# Design review: a minibinder against an archaeal 4Fe-4S dicluster protein

The binder covers a surface of helices and loops on a 4Fe-4S dicluster domain-containing protein from Archaea, where aromatic and aliphatic side chains lie among charged ones. Every structure and binding outcome here is predicted by computation, not measured.

Target sequence: MTFIVRPVHVERCISCFSCVFACSRRTGHVDLGHAALRIKTTPPPIAGGSGGNFVIVMCRACKEPVCLGACEYDAMKPRPGGGVIINSQKCVGCGKCADACPLSAIFIDSARQKAVVCVHCGECVEWCPHKILVKEEVGKQ

Starting binder, 64 residues: SDMYRIRERLERFFEKAGYASEREKRRLAREMIRFLERYFNSKKKDARIMARRMYKFLEDYLNN

Folding the sequences together gives this model.
């Protein structure tokens, strides 16, 4: 059974960081370098307005990931169901995969010199208080 | 707002923790827990939820 995670209701986001924390905690950490998603603020539609929108930046599980072809260290392989898996022992944190991603959804942990990408485990889905993220089965139907 | 204050402090925590030793991360986590406790009874429902969830994440980290 293969799943992907994607944001479907970003308008509900309050930028509470539950999803980011859950991602880091999945591997026993509490730092941003071990989290494979980010919350970004977009400008409000009216300058000087009180409201802004948030976006959730994470791997979208491309079926033909361009980031795979950018790696020069043989540190990436296709993930079943879409996206990529990074071998941290081969990865040197050069950032070429991050530059290649059209969504900027690969993050570089500078403290450890490693690239970090979502592996679509669904931990963030369980912790979002507003059900913004969904876990979808790949190949269903 | 209470949500803004919590978010701003969490962002600083994440930035510092990324470059901290494990001993320093644990000290920062305890500091963050004390801050979050101020919001357990916030009049803002989302702030209460956020504070208690972040507390649980950090408590789990400190106990493991």

The binder's first helix lies across target Phe17, Phe21 and the loop from Val30 to Leu32. Its third helix meets target Cys16, Phe21, Arg25 and Trp127. Each variant carries substitutions in the binder and is compared with its parent, the best design up to that point.

## Tryptophan in place of Gly18, isoleucine in place of Phe57

The binder bearing Trp18 and Ile57 is predicted to stick about as well as the parent, which stays. Gly18 only grazes the target, whereas tryptophan reaches target Leu32 and Gly33 and hydrogen-bonds to Asp109. Isoleucine loses target Ala22 and a backbone hydrogen bond to Arg25. Gain and loss may cancel.

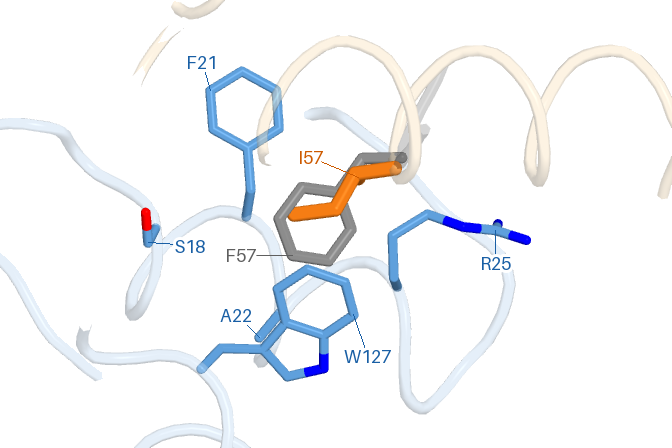
Isoleucine in place of Phe57 near target Phe21, Arg25 and Trp127, with the old side chain gray, the new orange and target residues blue. Throughout, dashed lines are the polar contacts of just the one model drawn; the text goes by what most predictions agree on, which may be fewer bonds.

## Tyrosine in place of Gly18

For the Tyr18 variant, predicted affinity falls. Glycine sits at the edge of target Asp31, Ala111 and Arg112, and with tyrosine the binder cannot be placed reliably. Bulk alone is a doubtful explanation, since the tryptophan variant holds level.

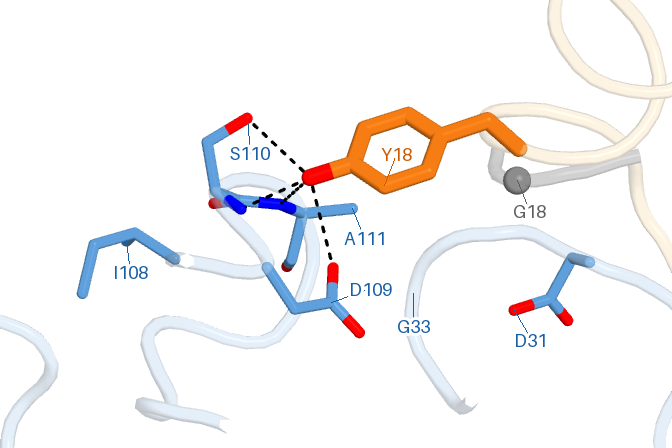
Tyrosine in place of Gly18, near target Asp31, Asp109 and Ala111.

## Phenylalanine in place of Leu58

Phe58 is a predicted regression from the parent. Either side chain touches target Phe21 from the third helix, but binder Arg7 and Arg53 lose hydrogen bonds to the target backbone, and binder Phe14 trades target Phe17 for Ala35. The larger ring may shift how the binder sits.

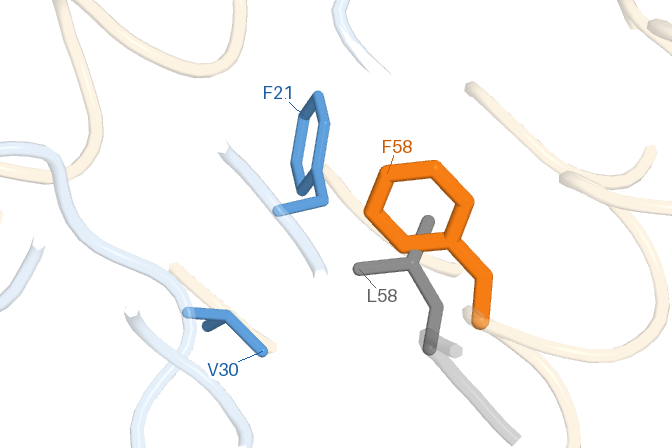
Phenylalanine in place of Leu58, near target Phe21 and Val30.

## Glycine in place of Met50, valine in place of Leu58

With Gly50 and Val58, modelled binding drops sharply, and no dependable complex emerges. In the parent, these positions cover target Cys16 and Phe21 respectively. Both substitutions remove nonpolar surface and introduce poorer helix formers, so either could contribute.

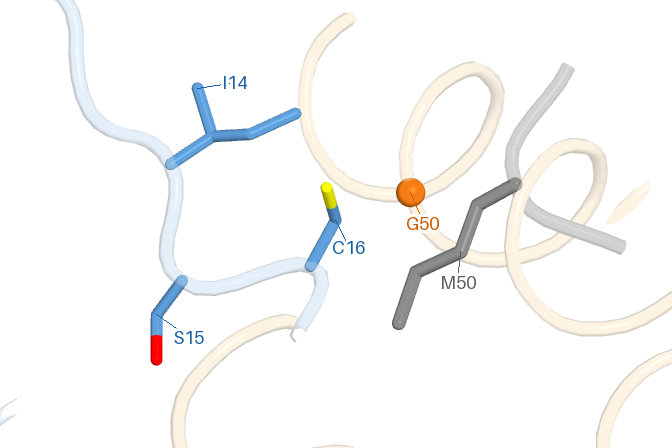
Glycine in place of Met50, near target Ile14, Ser15 and Cys16.

## Valine in place of Leu58

The binder bearing Val58 alone is expected to stick worse than the parent, and its placement is uncertain. With both a larger and a smaller replacement faring worse, leucine seems well sized for target Phe21. The milder loss here suggests that Gly50 adds harm of its own.

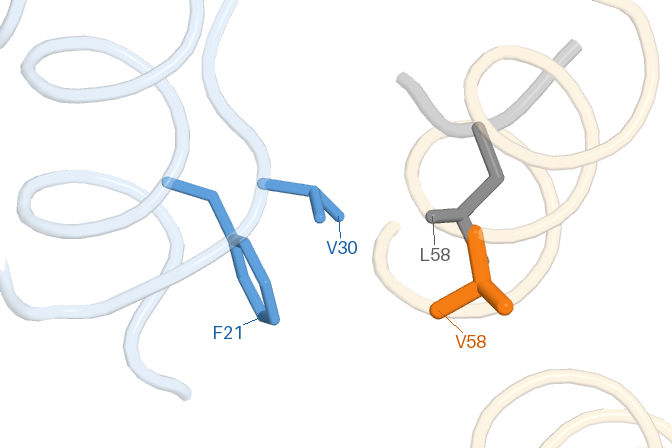
Valine in place of Leu58, beside target Phe21 and Val30.

## Methionine in place of Phe14

For the Met14 variant, predicted affinity rises, and it becomes the parent. This first-helix residue keeps target Val20, Phe21, Asp31 and Leu32, gives up Phe17 and Val30, and gains a backbone-to-backbone hydrogen bond with Leu32. A flexible side chain may let the helix settle against that loop, outweighing the lost salt bridge between binder Lys25 and target Asp31.

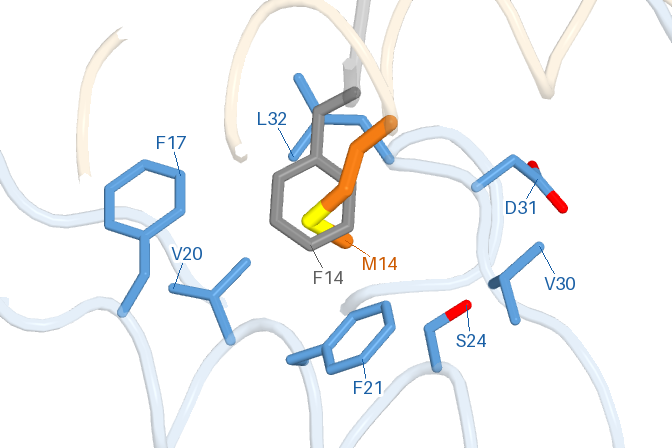
Methionine in place of Phe14, near target Val20, Phe21, Asp31 and Leu32.

## Serine in place of Arg7, valine in place of Glu11

Ser7 with Val11 is a computed step back. Arg7 lies against target Phe17 and hydrogen-bonds to Ser15 and the Ile39 backbone, while the short serine hardly reaches the surface. Valine preserves the contact Glu11 makes with target Phe17, so losing arginine is the likelier cause, though neither is tested alone.

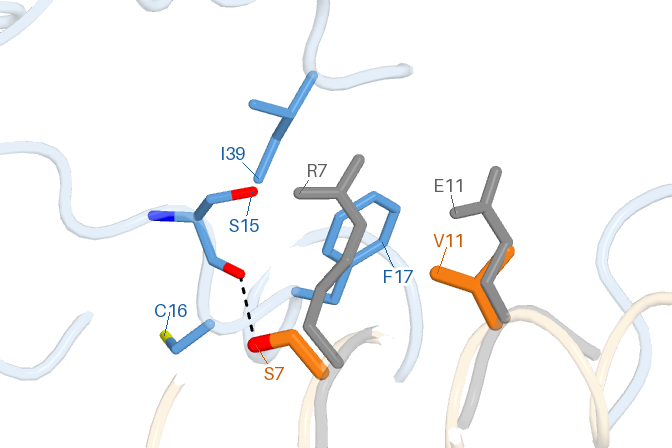
Serine and valine in place of Arg7 and Glu11, near target Ser15, Phe17 and Ile39.

## Tyrosine in place of Phe57, asparagine in place of Tyr61

With Tyr57 and Asn61, modelled binding drops steeply. The parent's rings together cover target Phe21, Ala22, Arg25, Val30 and Trp127. Small, polar asparagine would probably cover less, but without a trustworthy structure the two effects cannot be separated.

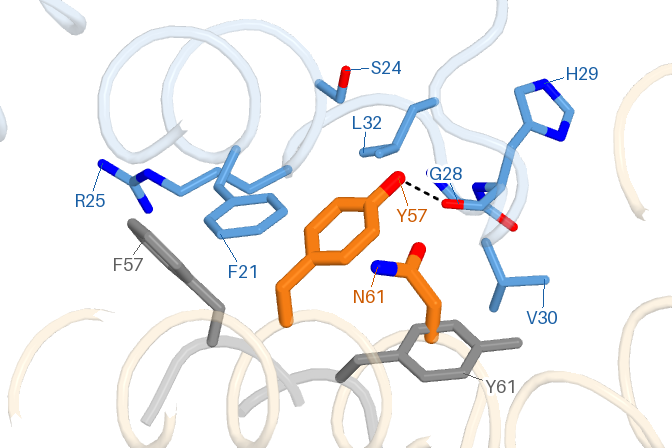
Tyrosine and asparagine in place of Phe57 and Tyr61, near target Phe21, Arg25 and Val30.

## Glutamine in place of Met14

The binder bearing Gln14 is predicted to hold the target less well than the parent. Glutamine touches only target Leu32 and lacks the backbone hydrogen bond, although binder Lys25 regains its salt bridge. It is about as long as methionine, so its polar amide probably suits target Val20 and Phe21 poorly.

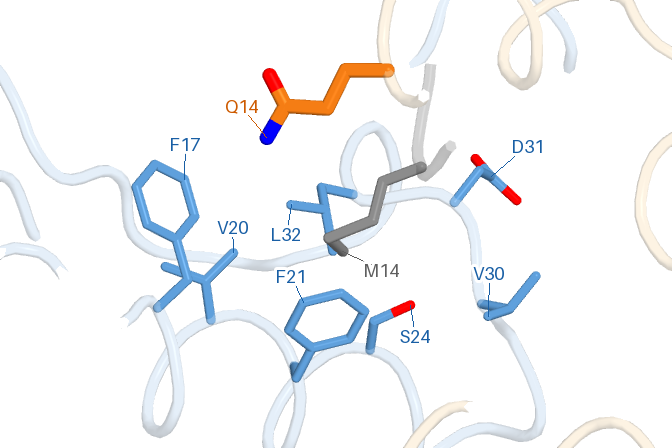
Glutamine in place of Met14, near target Val20, Phe21 and Leu32.

## Histidine in place of Asp46, valine in place of Ile49

For the His46 and Val49 variant, computed affinity stays about level, and the parent is retained. Histidine keeps target Ile14 and adds His130, while valine loses a faint contact with target Pro129. This end of the third helix appears to allow some variation.

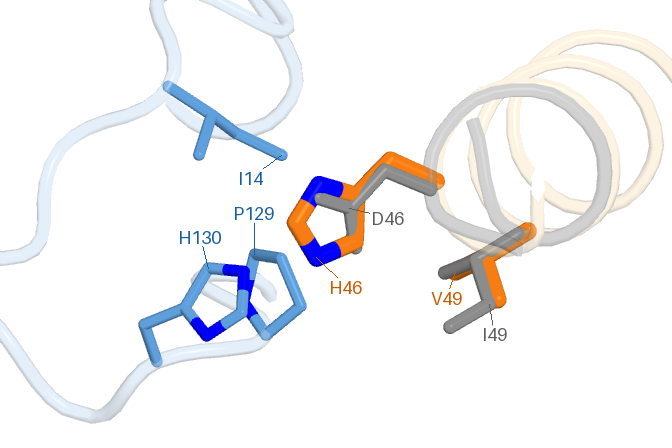
Histidine and valine in place of Asp46 and Ile49, near target Ile14, Pro129 and His130.

## Tyrosine in place of Met14, methionine in place of Phe57

Tyr14 with Met57 is a large predicted regression. Tyrosine hydrogen-bonds to target Ser24 and the backbones of Val20 and Asp31 but loses the backbone bond with Leu32, while Met57 keeps the same neighbors as phenylalanine. These contacts do not readily explain so large a loss.

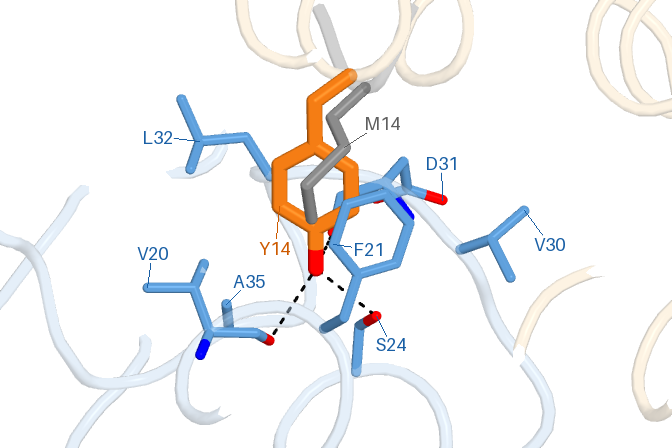
Tyrosine in place of Met14, near target Val20, Ser24 and Asp31.

## Arginine in place of Tyr61

With Arg61, modelled binding drops far below the parent's, leaving no credible bound arrangement. Tyr61 rests on target Arg25 and Val30 near the end of the third helix. Arginine removes that ring and would bring positive charge close to target Arg25, and both could be costly.

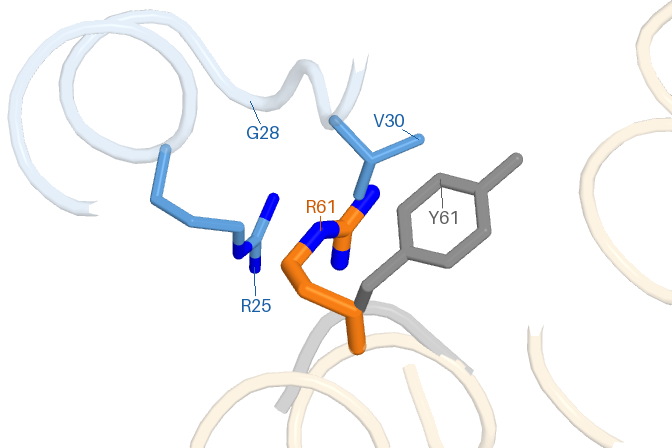
Arginine in place of Tyr61, overlaid on the parent's pose near target Arg25 and Val30.

## Methionine in place of Asp46, leucine in place of Tyr61

The binder bearing Met46 and Leu61 is expected to stick worse than the parent. Position 46 moves from target Ile14 to Pro129, and leucine keeps target Val30 but loses Arg25. A ring may serve better at 61, although the accompanying substitution clouds that reading.

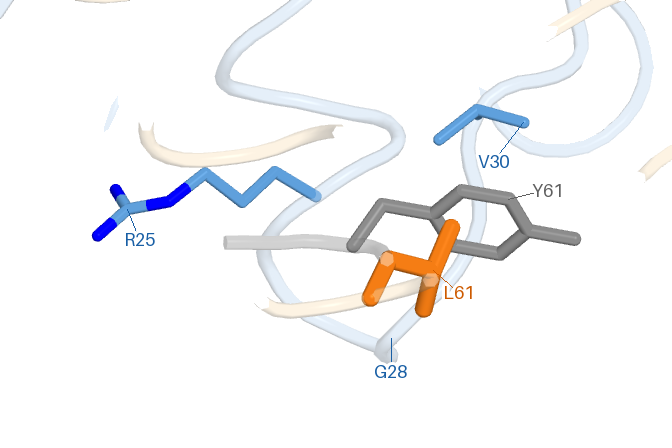
Leucine in place of Tyr61, near target Arg25, Gly28 and Val30.

## Arginine in place of Met14, alanine in place of Lys25

For the Arg14 and Ala25 variant, predicted affinity falls greatly, and the complex is poorly defined. Lys25 only brushes target Val30 in the parent, whereas Met14 nestles against target Val20 and Phe21. Putting a charge among those nonpolar groups is the more plausible cause.

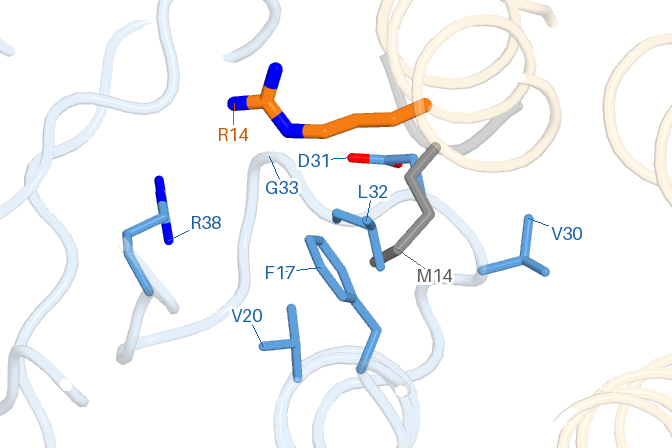
Arginine in place of Met14, near target Val20, Asp31 and Leu32.

## Isoleucine in place of Ala29, leucine in place of Phe40

Ile29 with Leu40 is a large predicted improvement and becomes the parent. Neither original residue steadily touches the target. Ile29, in the second helix, just grazes target Val30, and Leu40, in a loop, stays off the interface. Elsewhere, binder Arg7 gains target Cys16 and binder Lys25 settles on target Val30, while some other contacts lapse. Direct contacts explain little, so the pair may act through the binder's internal packing.

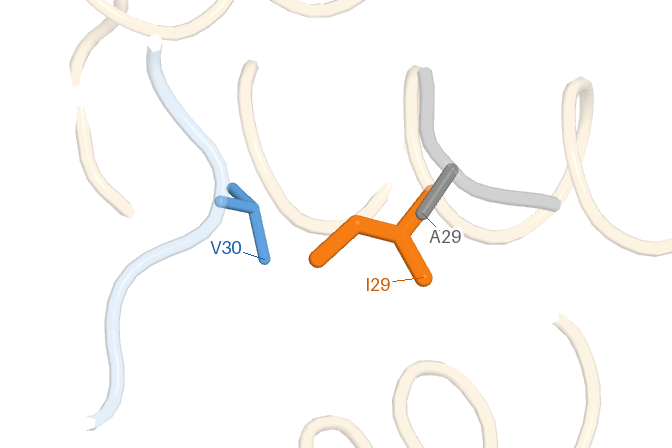
Isoleucine in place of Ala29, near target Val30.

## Glutamate in place of Lys16, histidine in place of Phe57

With Glu16 and His57, modelled binding rises, and both carry forward. Histidine keeps target Phe21 and Arg25, exchanges Gly28 through Val30 for Trp127, and adds hydrogen bonding to Arg25. A polar ring may suit this boundary between aromatic and charged groups. Position 16 has no steady contact either way, but its charge reversal could also contribute.

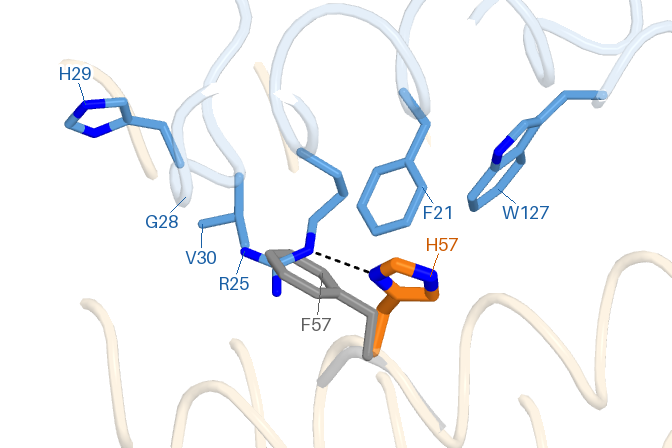
Histidine in place of Phe57, near target Phe21, Arg25 and Trp127.

## Phenylalanine in place of Arg53

The binder bearing Phe53 is predicted to stick worse than the parent. Both side chains lie against target Trp127, and the distant hydrogen bond from binder Tyr19 to target Ser110 disappears. Arginine's charge may interact favorably with the tryptophan ring, but the contacts leave the cause open.

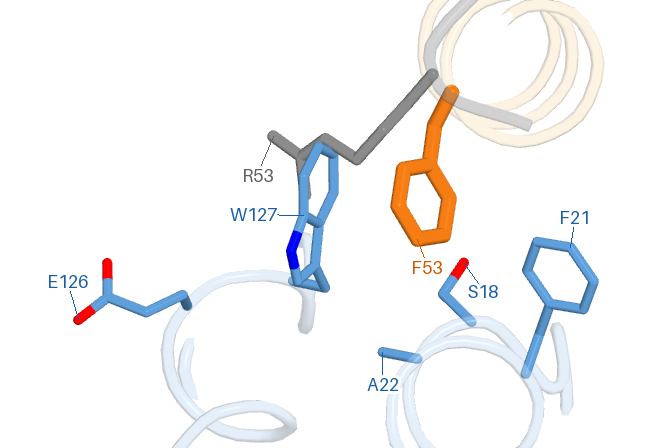
Phenylalanine in place of Arg53, near target Glu126 and Trp127.

## The resulting design

The best design overall carries Met14, Glu16, Ile29, Leu40 and His57. It is predicted to bind far better than the starting binder, and its interface is modelled with confidence.

Final sequence: SDMYRIRERLERFMEEAGYASEREKRRLIREMIRFLERYLNSKKKDARIMARRMYKHLEDYLNN

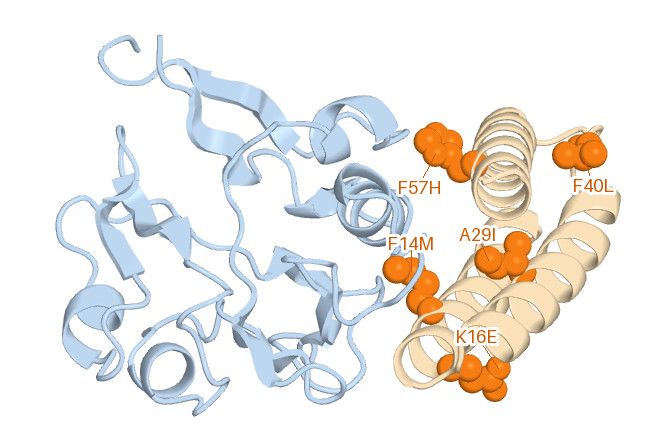
The whole final complex, with the target pale blue, the binder pale orange and side chains that differ from the start as orange spheres.

## What this target wants from a binder

The predictions favor closely fitted nonpolar side chains around target Phe21. On the binder, that means flexible methionine at 14, with its backbone bonded to target Leu32, and leucine at 58. They also favor tyrosine at 61 over target Val30 and arginine at 53 against target Trp127.

Paired substitutions give less direct support for a long hydrogen-bond donor at binder position 7, methionine at 50 over target Cys16, and histidine at 57 beside target Arg25, accompanied by binder Glu16. Binder Ile29 and Leu40 are best kept together, since they bring a large predicted gain with almost no direct contact.

The predictions disfavor polar, charged or aromatic residues at binder position 14, phenylalanine or valine at 58, tyrosine at 18, phenylalanine at 53, and loss of the ring at 61, especially to arginine. Extra hydrogen bonds or a restored salt bridge do not by themselves signal better predicted binding.